The target was a bacterial protein with an ArsR-type helix-turn-helix domain, a fold common among DNA-binding regulators. The site on it was mostly helical, formed by a stretch near the start of the chain, including a short loop, and by a helix near the end.

Target sequence: MGAQLVKDKDSILQRYARVLKVLGNPLRLKIVTALMEKRCRVGKLTDCVNEKLPIISQQIAILRKEGLIEGDRDKNSIKYRIKDRFTKNLIQFVLKELNKENDY

Starting design, an 83-residue minibinder: SLEEAFAAFVKALQKFGKLLEAIASGTTSTTTAITKLTKLKNEFNNLAKEAKKGKGGKVFAKAFEALAKLAEEIIELLKKEDS

Co-folded model of the target and the binder:
Amino acid sequence: MGAQLVKDKDSILQRYARVLKVLGNPLRLKIVTALMEKRCRVGKLTDCVNEKLPIISQQIAILRKEGLIEGDRDKNSIKYRIKDRFTKNLIQFVLKELNKENDY
Amino acid sequence: SLEEAFAAFVKALQKFGKLLEAIASGTTSTTTAITKLTKLKNEFNNLAKEAKKGKGGKVFAKAFEALAKLAEEIIELLKKEDS
């Protein structure tokens, strides 16, 4: 209730804080980075992040609850994508741009 | 060394998030917030320099620089609101 009554500045800072707090976990950061590659569905995440599916599912649930990703039906599977534009830009700026720089 | 850089980056995200949460809650004055953000920005730039020394760390040097740039953007946002 209270966060919706603050100035635009405070709302922006609360969103940044939320995103940084959620991403400040090793497994969650690895999962979000893997999802940015667009080819990594839940069924393939066990290979991408070297972890068991029940644990990955728990972290996906947290990422969904916190609003960083969303699920979408793609034929017979669920495909996850980064929901928030700020989160997408942050991850792209920090991690995906680094992959472009190290292409060579 | 890549594992060390990754761990340092995760810690950087945690520290940054906690600071922004405190600022957003209104428990920190604008002057104190700018001071703490400036210290954190400098810490990120130092981490970027240290990451460049390691073979695998170059990947994270730009990541730490990106966090420093974000901290600077927030500092500028706070200066506009205060003045």

Every structure here was a computed model of the two proteins, and every binding outcome was a prediction rather than a measurement.

At the start, the binder's first helix ran from Phe6, against target Pro26, Leu29 and Lys30, to Ala24, against target Leu13 and Gln14. Its third helix reached target Phe93, Val94 and Leu98 at one end and target Lys9 at the other. Below, target residues are always labelled as such, and all others belong to the binder.

With the first variant, p.Gly17Leu/p.Leu20Phe/p.Phe60Tyr, predicted binding deteriorated sharply versus the starting design. Gly17 had grazed target Ala17, Leu20 and Lys21, binder Leu20 had rested on target Tyr16 and Ala17, and Phe60 had made no lasting contact. The variant could not be placed reliably on the target, so crowding along the first helix was only a plausible explanation.

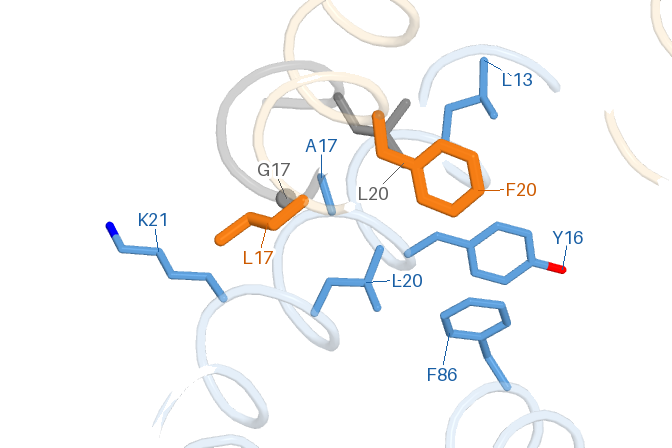
Binder mutations p.Leu20Phe/p.Gly17Leu near target Tyr16, Ala17, Leu20 and Lys21, with old side chains gray, new ones orange and target residues blue. Throughout, dashed lines are the polar contacts of just the one model drawn; the text counts only contacts that most of the models share.

The p.Leu13Ala/p.Gln14Lys/p.Ala24Glu mutations greatly reduced predicted affinity. Alanine gave up Leu13's packing against target Leu23, Gly24 and Leu29, and lysine lost Gln14's hydrogen bond to the backbone of target Gly24. Glu24 also brought a negative charge close to target Asp10. Any of these first-helix changes could have hurt.

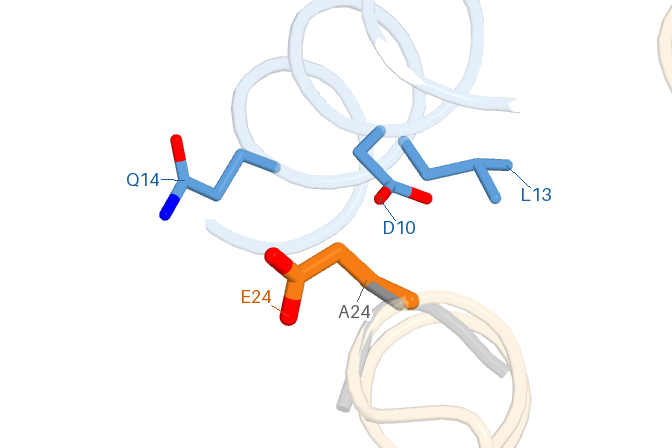
Binder mutation p.Ala24Glu beside target Asp10, Leu13 and Gln14.

Introducing p.Val10Thr/p.Leu13Met/p.Ala66Phe left the binder's modelled hold about as it was. Thr10 and Met13 preserved the old contacts around the target's loop, adding target Leu29 and Leu20 respectively. On the third helix, Phe66 lay against target Leu90 and Phe93, where alanine had met target Phe93 and Val94. Flexible, nonpolar methionine seemed a reasonable substitute for leucine.

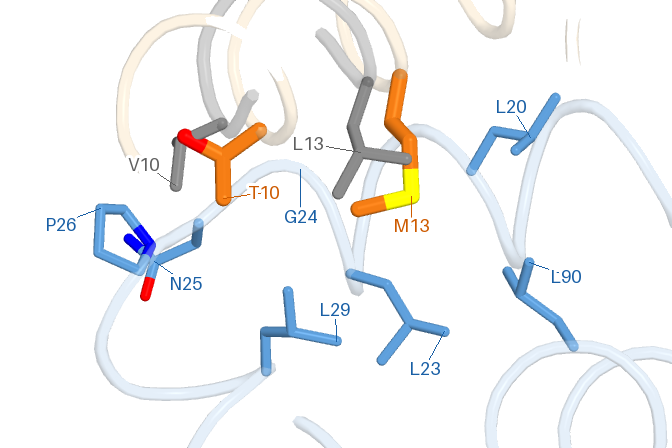
Binder mutations p.Leu13Met/p.Val10Thr with target Leu20, Leu23, Gly24, Pro26 and Leu29.

With p.Phe9Tyr/p.Leu13Ile/p.Leu70Trp, predicted binding held steady. Tyr9 stayed on target Leu29, reached target Val94 and hydrogen-bonded to the backbone of target Leu90. Trp70 settled against target Phe86 and Asn89, whereas leucine had only skimmed the surface. Ile13, however, traded target Leu23 and Leu29 for target Leu20, so gains and losses may have cancelled.

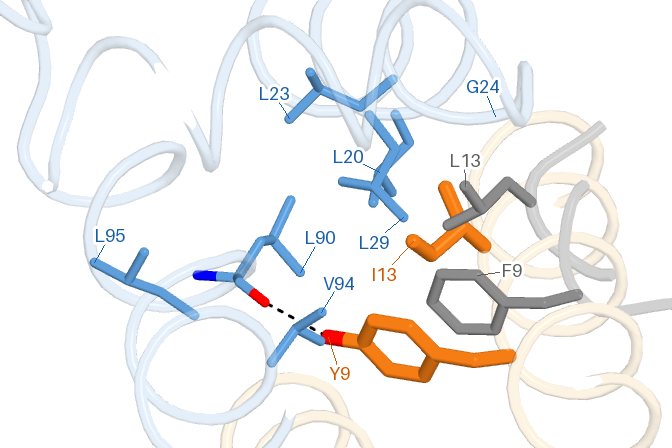
Binder mutations p.Leu13Ile/p.Phe9Tyr among target Leu20, Gly24, Leu29, Leu90 and Val94.

The p.Gly17Phe/p.Lys62Asn/p.Ile74Tyr mutations cut expected affinity severely. Lys62 had formed a salt bridge with target Glu101, which neutral asparagine could not reproduce, and Ile74 had touched target Leu13 and Tyr16. No trustworthy arrangement of the complex emerged, just as when position 17 last received a bulky side chain. That suggested limited room there.

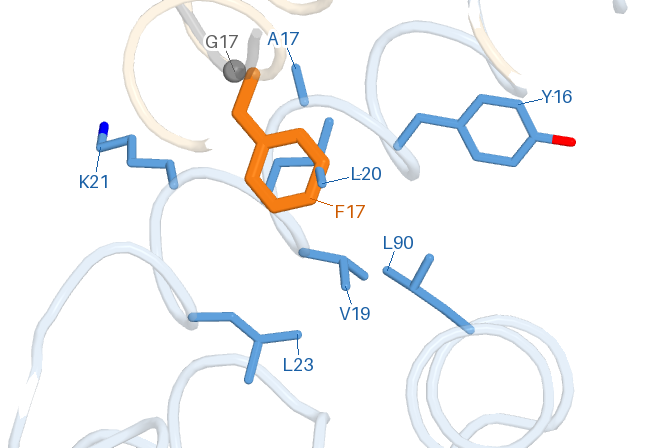
Binder mutation p.Gly17Phe, laid onto the earlier design's pose, with target Tyr16, Ala17, Leu20 and Lys21.

Variant p.Phe6Gln/p.Gly17Gln/p.Phe60Val left the computed hold looser. Gln6 retained target Lys30 but lost target Pro26 and Leu29, natural partners for an aromatic ring. Gln17 pressed on target Ala17, Leu20 and Lys21, while the nearby salt bridge from Glu21 to target Lys21 disappeared. Position 60 remained off the interface, making the first-helix mutations the likelier causes.

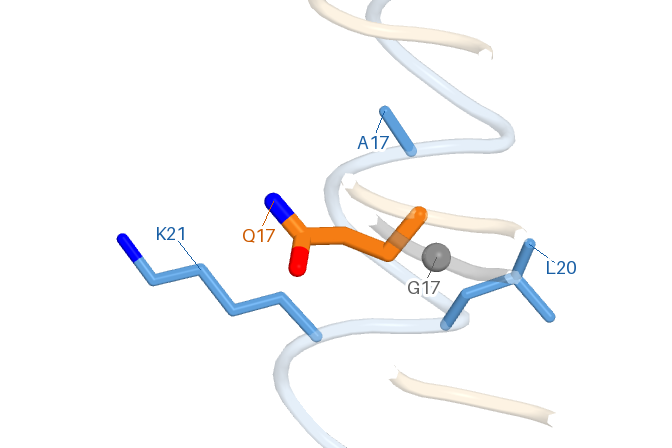
Binder mutation p.Gly17Gln facing target Ala17, Leu20 and Lys21.

With p.Val10Leu/p.Leu37Met/p.Ala63Met, predicted binding fell far below that of the starting design. Leu10 met target Gly24, Asn25 and Pro26 just as valine had, position 37 on the second helix stayed clear of the target, and position 63 remained marginal. Leu13 did lose its contact with target Gly24, but the contacts did not explain so large a drop.

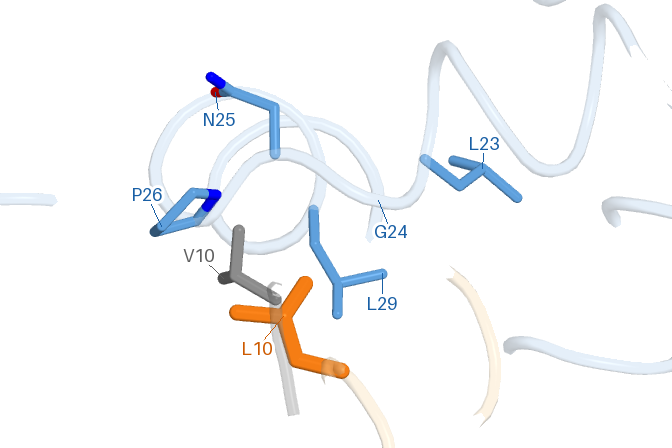
Binder mutation p.Val10Leu beside target Gly24, Asn25 and Pro26.

The p.Glu21Asp/p.Ile74Ser/p.Leu78Ala mutations were roughly neutral for predicted affinity. Asp21 preserved the salt bridge to target Lys21. Ser74 largely withdrew from target Leu13 and Tyr16, and Ala78 no longer reached target Lys9. Their neighbours may have compensated, since Leu70 now met target Tyr16 and Leu77 met target Leu13.

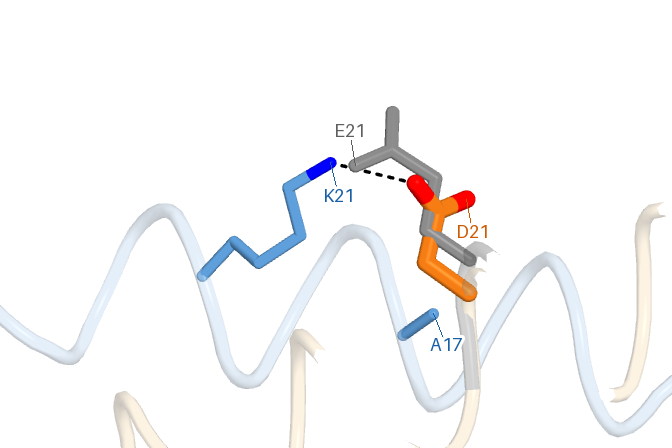
Binder mutation p.Glu21Asp with target Ala17 and Lys21.

Introducing p.Phe9Gln/p.Leu13Ala/p.Ile74Val made the modelled grip much looser. Phe9 and Leu13 had both covered target Leu29, while Ile74 had leaned on target Leu13 and Tyr16. The new complex was too uncertain for its contacts to be read, but removing so much nonpolar surface was a likely cause.

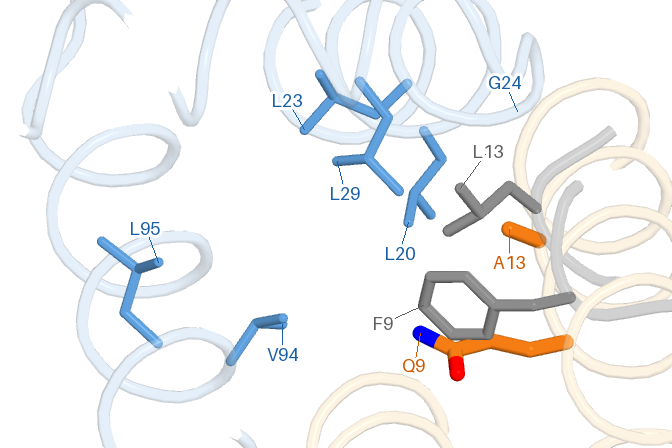
Binder mutations p.Leu13Ala/p.Phe9Gln near target Leu20, Leu23, Gly24 and Leu29.

With p.Lys58Arg/p.Lys62Val/p.Ala66Phe, all on the third helix, predicted binding improved over the starting design. Arg58 formed a salt bridge with target Glu97, where lysine had lacked a steady partner. Val62 exchanged the salt bridge to target Glu101 for packing against target Phe93 and Glu97, and Phe66 spread across the hydrophobic patch of target Phe86, Leu90 and Phe93. The ring suited that surface, but it had also appeared in a neutral variant, so credit belonged to the combination. All three mutations were carried forward in the best design so far.

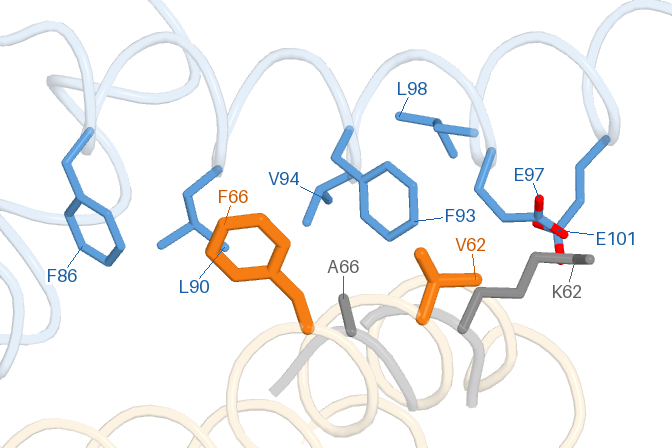
Binder mutations p.Ala66Phe/p.Lys62Val with target Phe86, Leu90, Phe93, Glu97 and Glu101.

The p.Gly17Ser/p.Ile23Thr/p.Leu70Thr mutations enhanced predicted affinity further. Where glycine had hardly made contact, Ser17 nestled against target Ala17, Leu20 and Lys21 and hydrogen-bonded to the backbone of target Ala17. Serine offers a hydroxyl with little bulk, which plausibly suited this close approach. Thr23 firmed up a glancing contact with target Leu13, and Thr70 kept leucine's contacts with target Tyr16 and Phe86. These mutations were also retained together, and this became the best design so far.

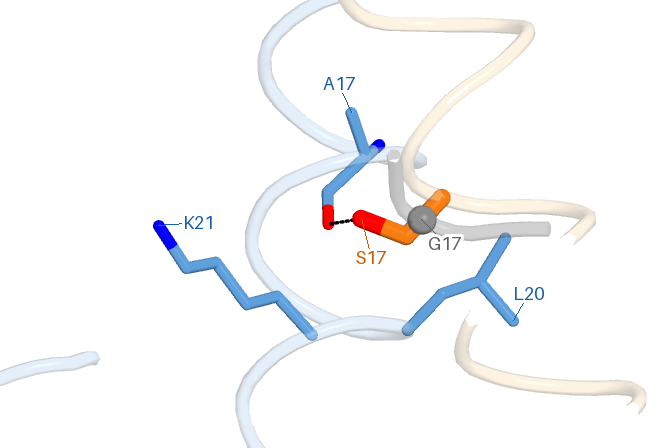
Binder mutation p.Gly17Ser facing target Ala17, Leu20 and Lys21.

Variant p.Phe6Ile/p.Ser17Leu/p.Thr70Val left the computed hold far looser than in that new best design. Ile6 lost target Pro26 and Leu29, as glutamine had. Leu17 touched the same residues as serine but was bulkier and lacked the hydrogen bond. Because Val70 kept threonine's partners, suspicion fell mainly on positions 6 and 17.

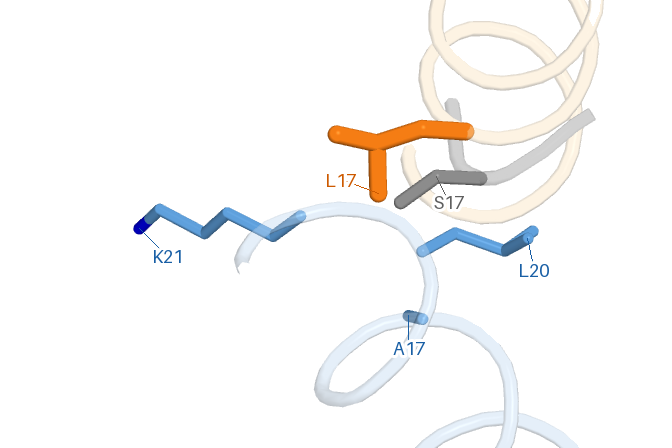
Binder mutation p.Ser17Leu beside target Ala17, Leu20 and Lys21.

With p.Gln14Asp/p.Phe66Tyr/p.Glu81Thr, predicted binding deteriorated. Tyr66 stayed on the hydrophobic patch and added a hydrogen bond to target Asn89, while Thr81 reached target Leu5 as well as target Lys9. The shorter, charged Asp14, however, lost glutamine's hydrogen bond and packing at target Gly24, which may have outweighed those additions.

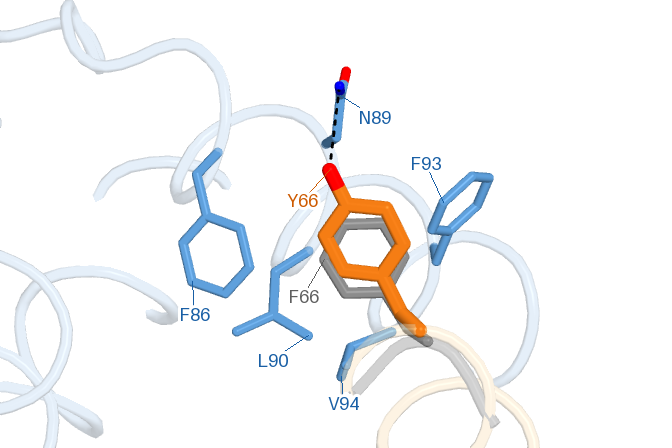
Binder mutation p.Phe66Tyr among target Phe86, Asn89, Leu90 and Phe93.

The p.Ser17Gly/p.Arg58Lys/p.Phe66Ala mutations, each restoring a starting residue, reduced expected affinity. Gly17 lost the hydrogen bond to target Ala17, and Ala66 only brushed the patch that phenylalanine had covered. Arg58 no longer had a steady contact in the best design so far, and lysine made none either, so the other two reversions probably mattered more.

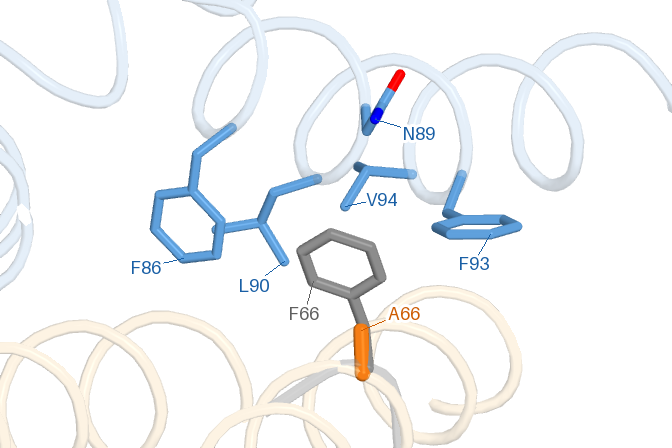
Binder mutation p.Phe66Ala with target Phe86, Asn89, Leu90 and Phe93.

Introducing p.Leu13Phe/p.Glu21Asp/p.Glu81Gln loosened the modelled hold. Phe13 kept target Leu23 and Gly24 and added target Leu20, Leu29 and Leu90, though a rigid ring can touch more without fitting better. Gln81 stayed on target Lys9. This time Asp21 failed to keep the salt bridge to target Lys21, another possible reason for the decline.

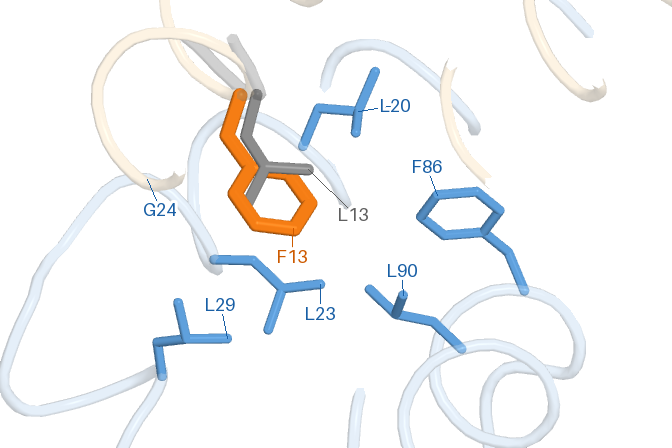
Binder mutation p.Leu13Phe among target Leu20, Leu23, Gly24, Leu29 and Leu90.

With p.Leu13Pro/p.Glu73Asp/p.Leu78Tyr, predicted binding dropped steeply versus the best design so far. Pro13 touched target Leu20 in place of target Leu23 and Gly24. Proline also lacks the backbone hydrogen-bond donor that helices rely on, so it may have distorted the first helix. Asp73 lost a faint contact with target Tyr16, while Tyr78 kept target Lys9 and added target Leu13.

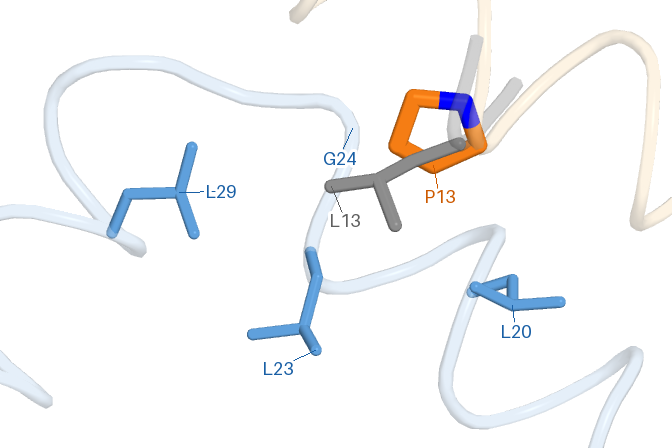
Binder mutation p.Leu13Pro near target Leu20, Leu23, Gly24 and Leu29.

The p.Glu65Ala/p.Phe66Glu/p.Thr70Met mutations lowered computed affinity. Position 65 had no stable partner before or after. Glu66 lost target Phe86 and Asn89 and lay against target Leu90 and Phe93, probably a poor setting for a charge. Met70 added target Leu20 to threonine's contacts, while Ser17 lost its packing against target Ala17.

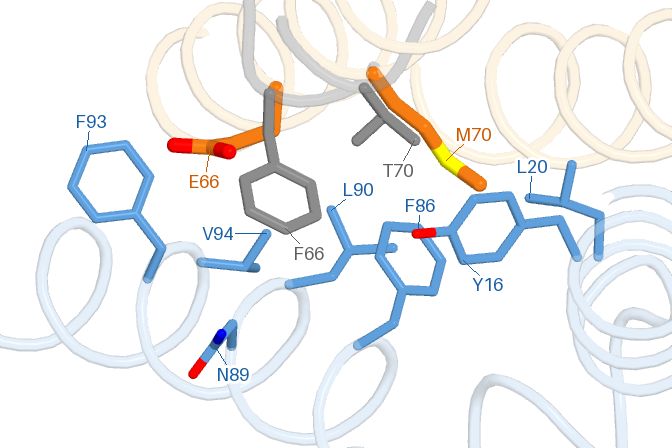
Binder mutations p.Phe66Glu/p.Thr70Met with target Tyr16, Leu20, Phe86, Leu90 and Phe93.

Variant p.Phe9Tyr/p.Ala63Leu/p.Leu78Glu left the predicted grip much weaker. Tyr9 kept target Leu29 but lost target Leu90, Leu63 pressed on target Val94 where alanine had only grazed it, and Glu78 turned a packing contact with target Lys9 into a salt bridge. Tyr9 had been tolerated earlier, whereas both variants that enlarged Ala63 fared badly. Space at position 63 may have been tight, though the contacts alone did not establish that.

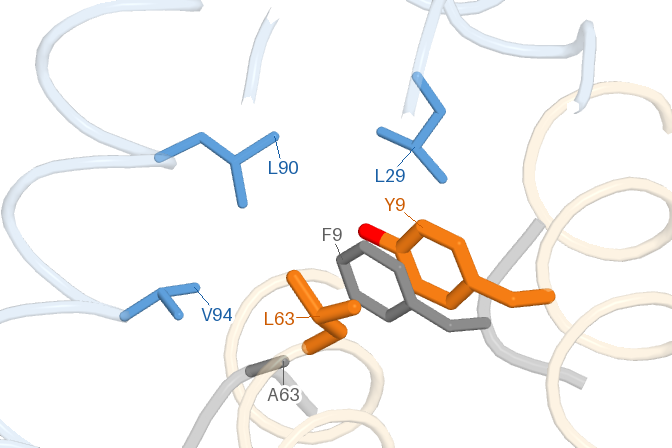
Binder mutations p.Phe9Tyr/p.Ala63Leu beside target Leu29, Leu90 and Val94.

With p.Phe16Leu/p.Thr23Arg/p.Ile74Phe, predicted binding stayed about level with the best design so far. Leu16 maintained phenylalanine's nonpolar contact with target Leu20. Arg23 eased away from target Leu13, but Phe74 reached that residue while remaining on target Tyr16. Coverage seemed to have been redistributed with little net effect.

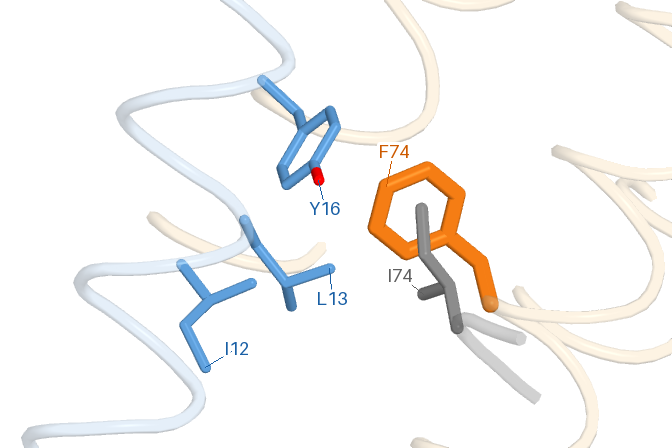
Binder mutation p.Ile74Phe with target Ile12, Leu13 and Tyr16.

The best design overall combined p.Lys58Arg/p.Lys62Val/p.Ala66Phe with p.Gly17Ser/p.Ile23Thr/p.Leu70Thr. It was predicted to bind better than the starting design, and its interface was modelled with confidence.

Final sequence: SLEEAFAAFVKALQKFSKLLEATASGTTSTTTAITKLTKLKNEFNNLAKEAKKGKGGRVFAVAFEFLAKTAEEIIELLKKEDS

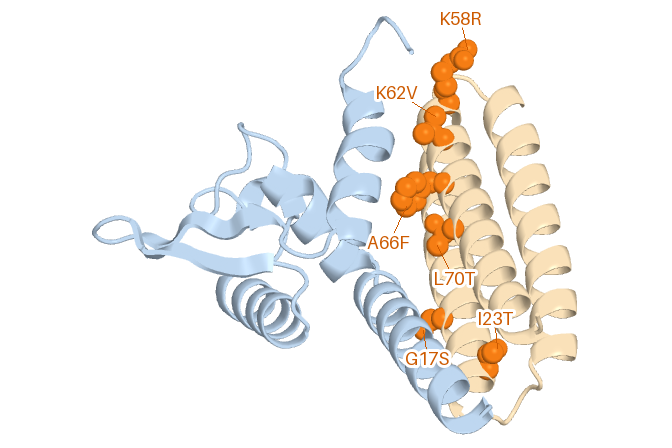
The whole final complex, with the target pale blue, the binder pale orange and side chains that differ from the start shown as orange spheres.

Because mutations always came in groups, preferences at single positions remained inferences. Around the target's loop and its flanking residues, the predictions favored aromatic rings at binder positions 6 and 9, and Gln14 bonded to the backbone of target Gly24. Position 13 did best with a medium-sized nonpolar side chain such as leucine, methionine or isoleucine. Further along, the favored arrangement was a small Ser17 bonded to the backbone of target Ala17, with an acid at position 21 able to reach target Lys21.

On the third helix, the predictions favored Phe66 against target Phe86 and Leu90, in the company of Arg58 and Val62. Thr70 sat against target Tyr16 and Phe86 in the best design, though positions 70 and 74 each accepted quite different side chains. The changes to avoid, judging by predicted binding, were bulk at position 17 or 63, alanine, proline or phenylalanine at 13, a negative charge at 66, and the loss of Phe6's ring or Gln14's hydrogen bond.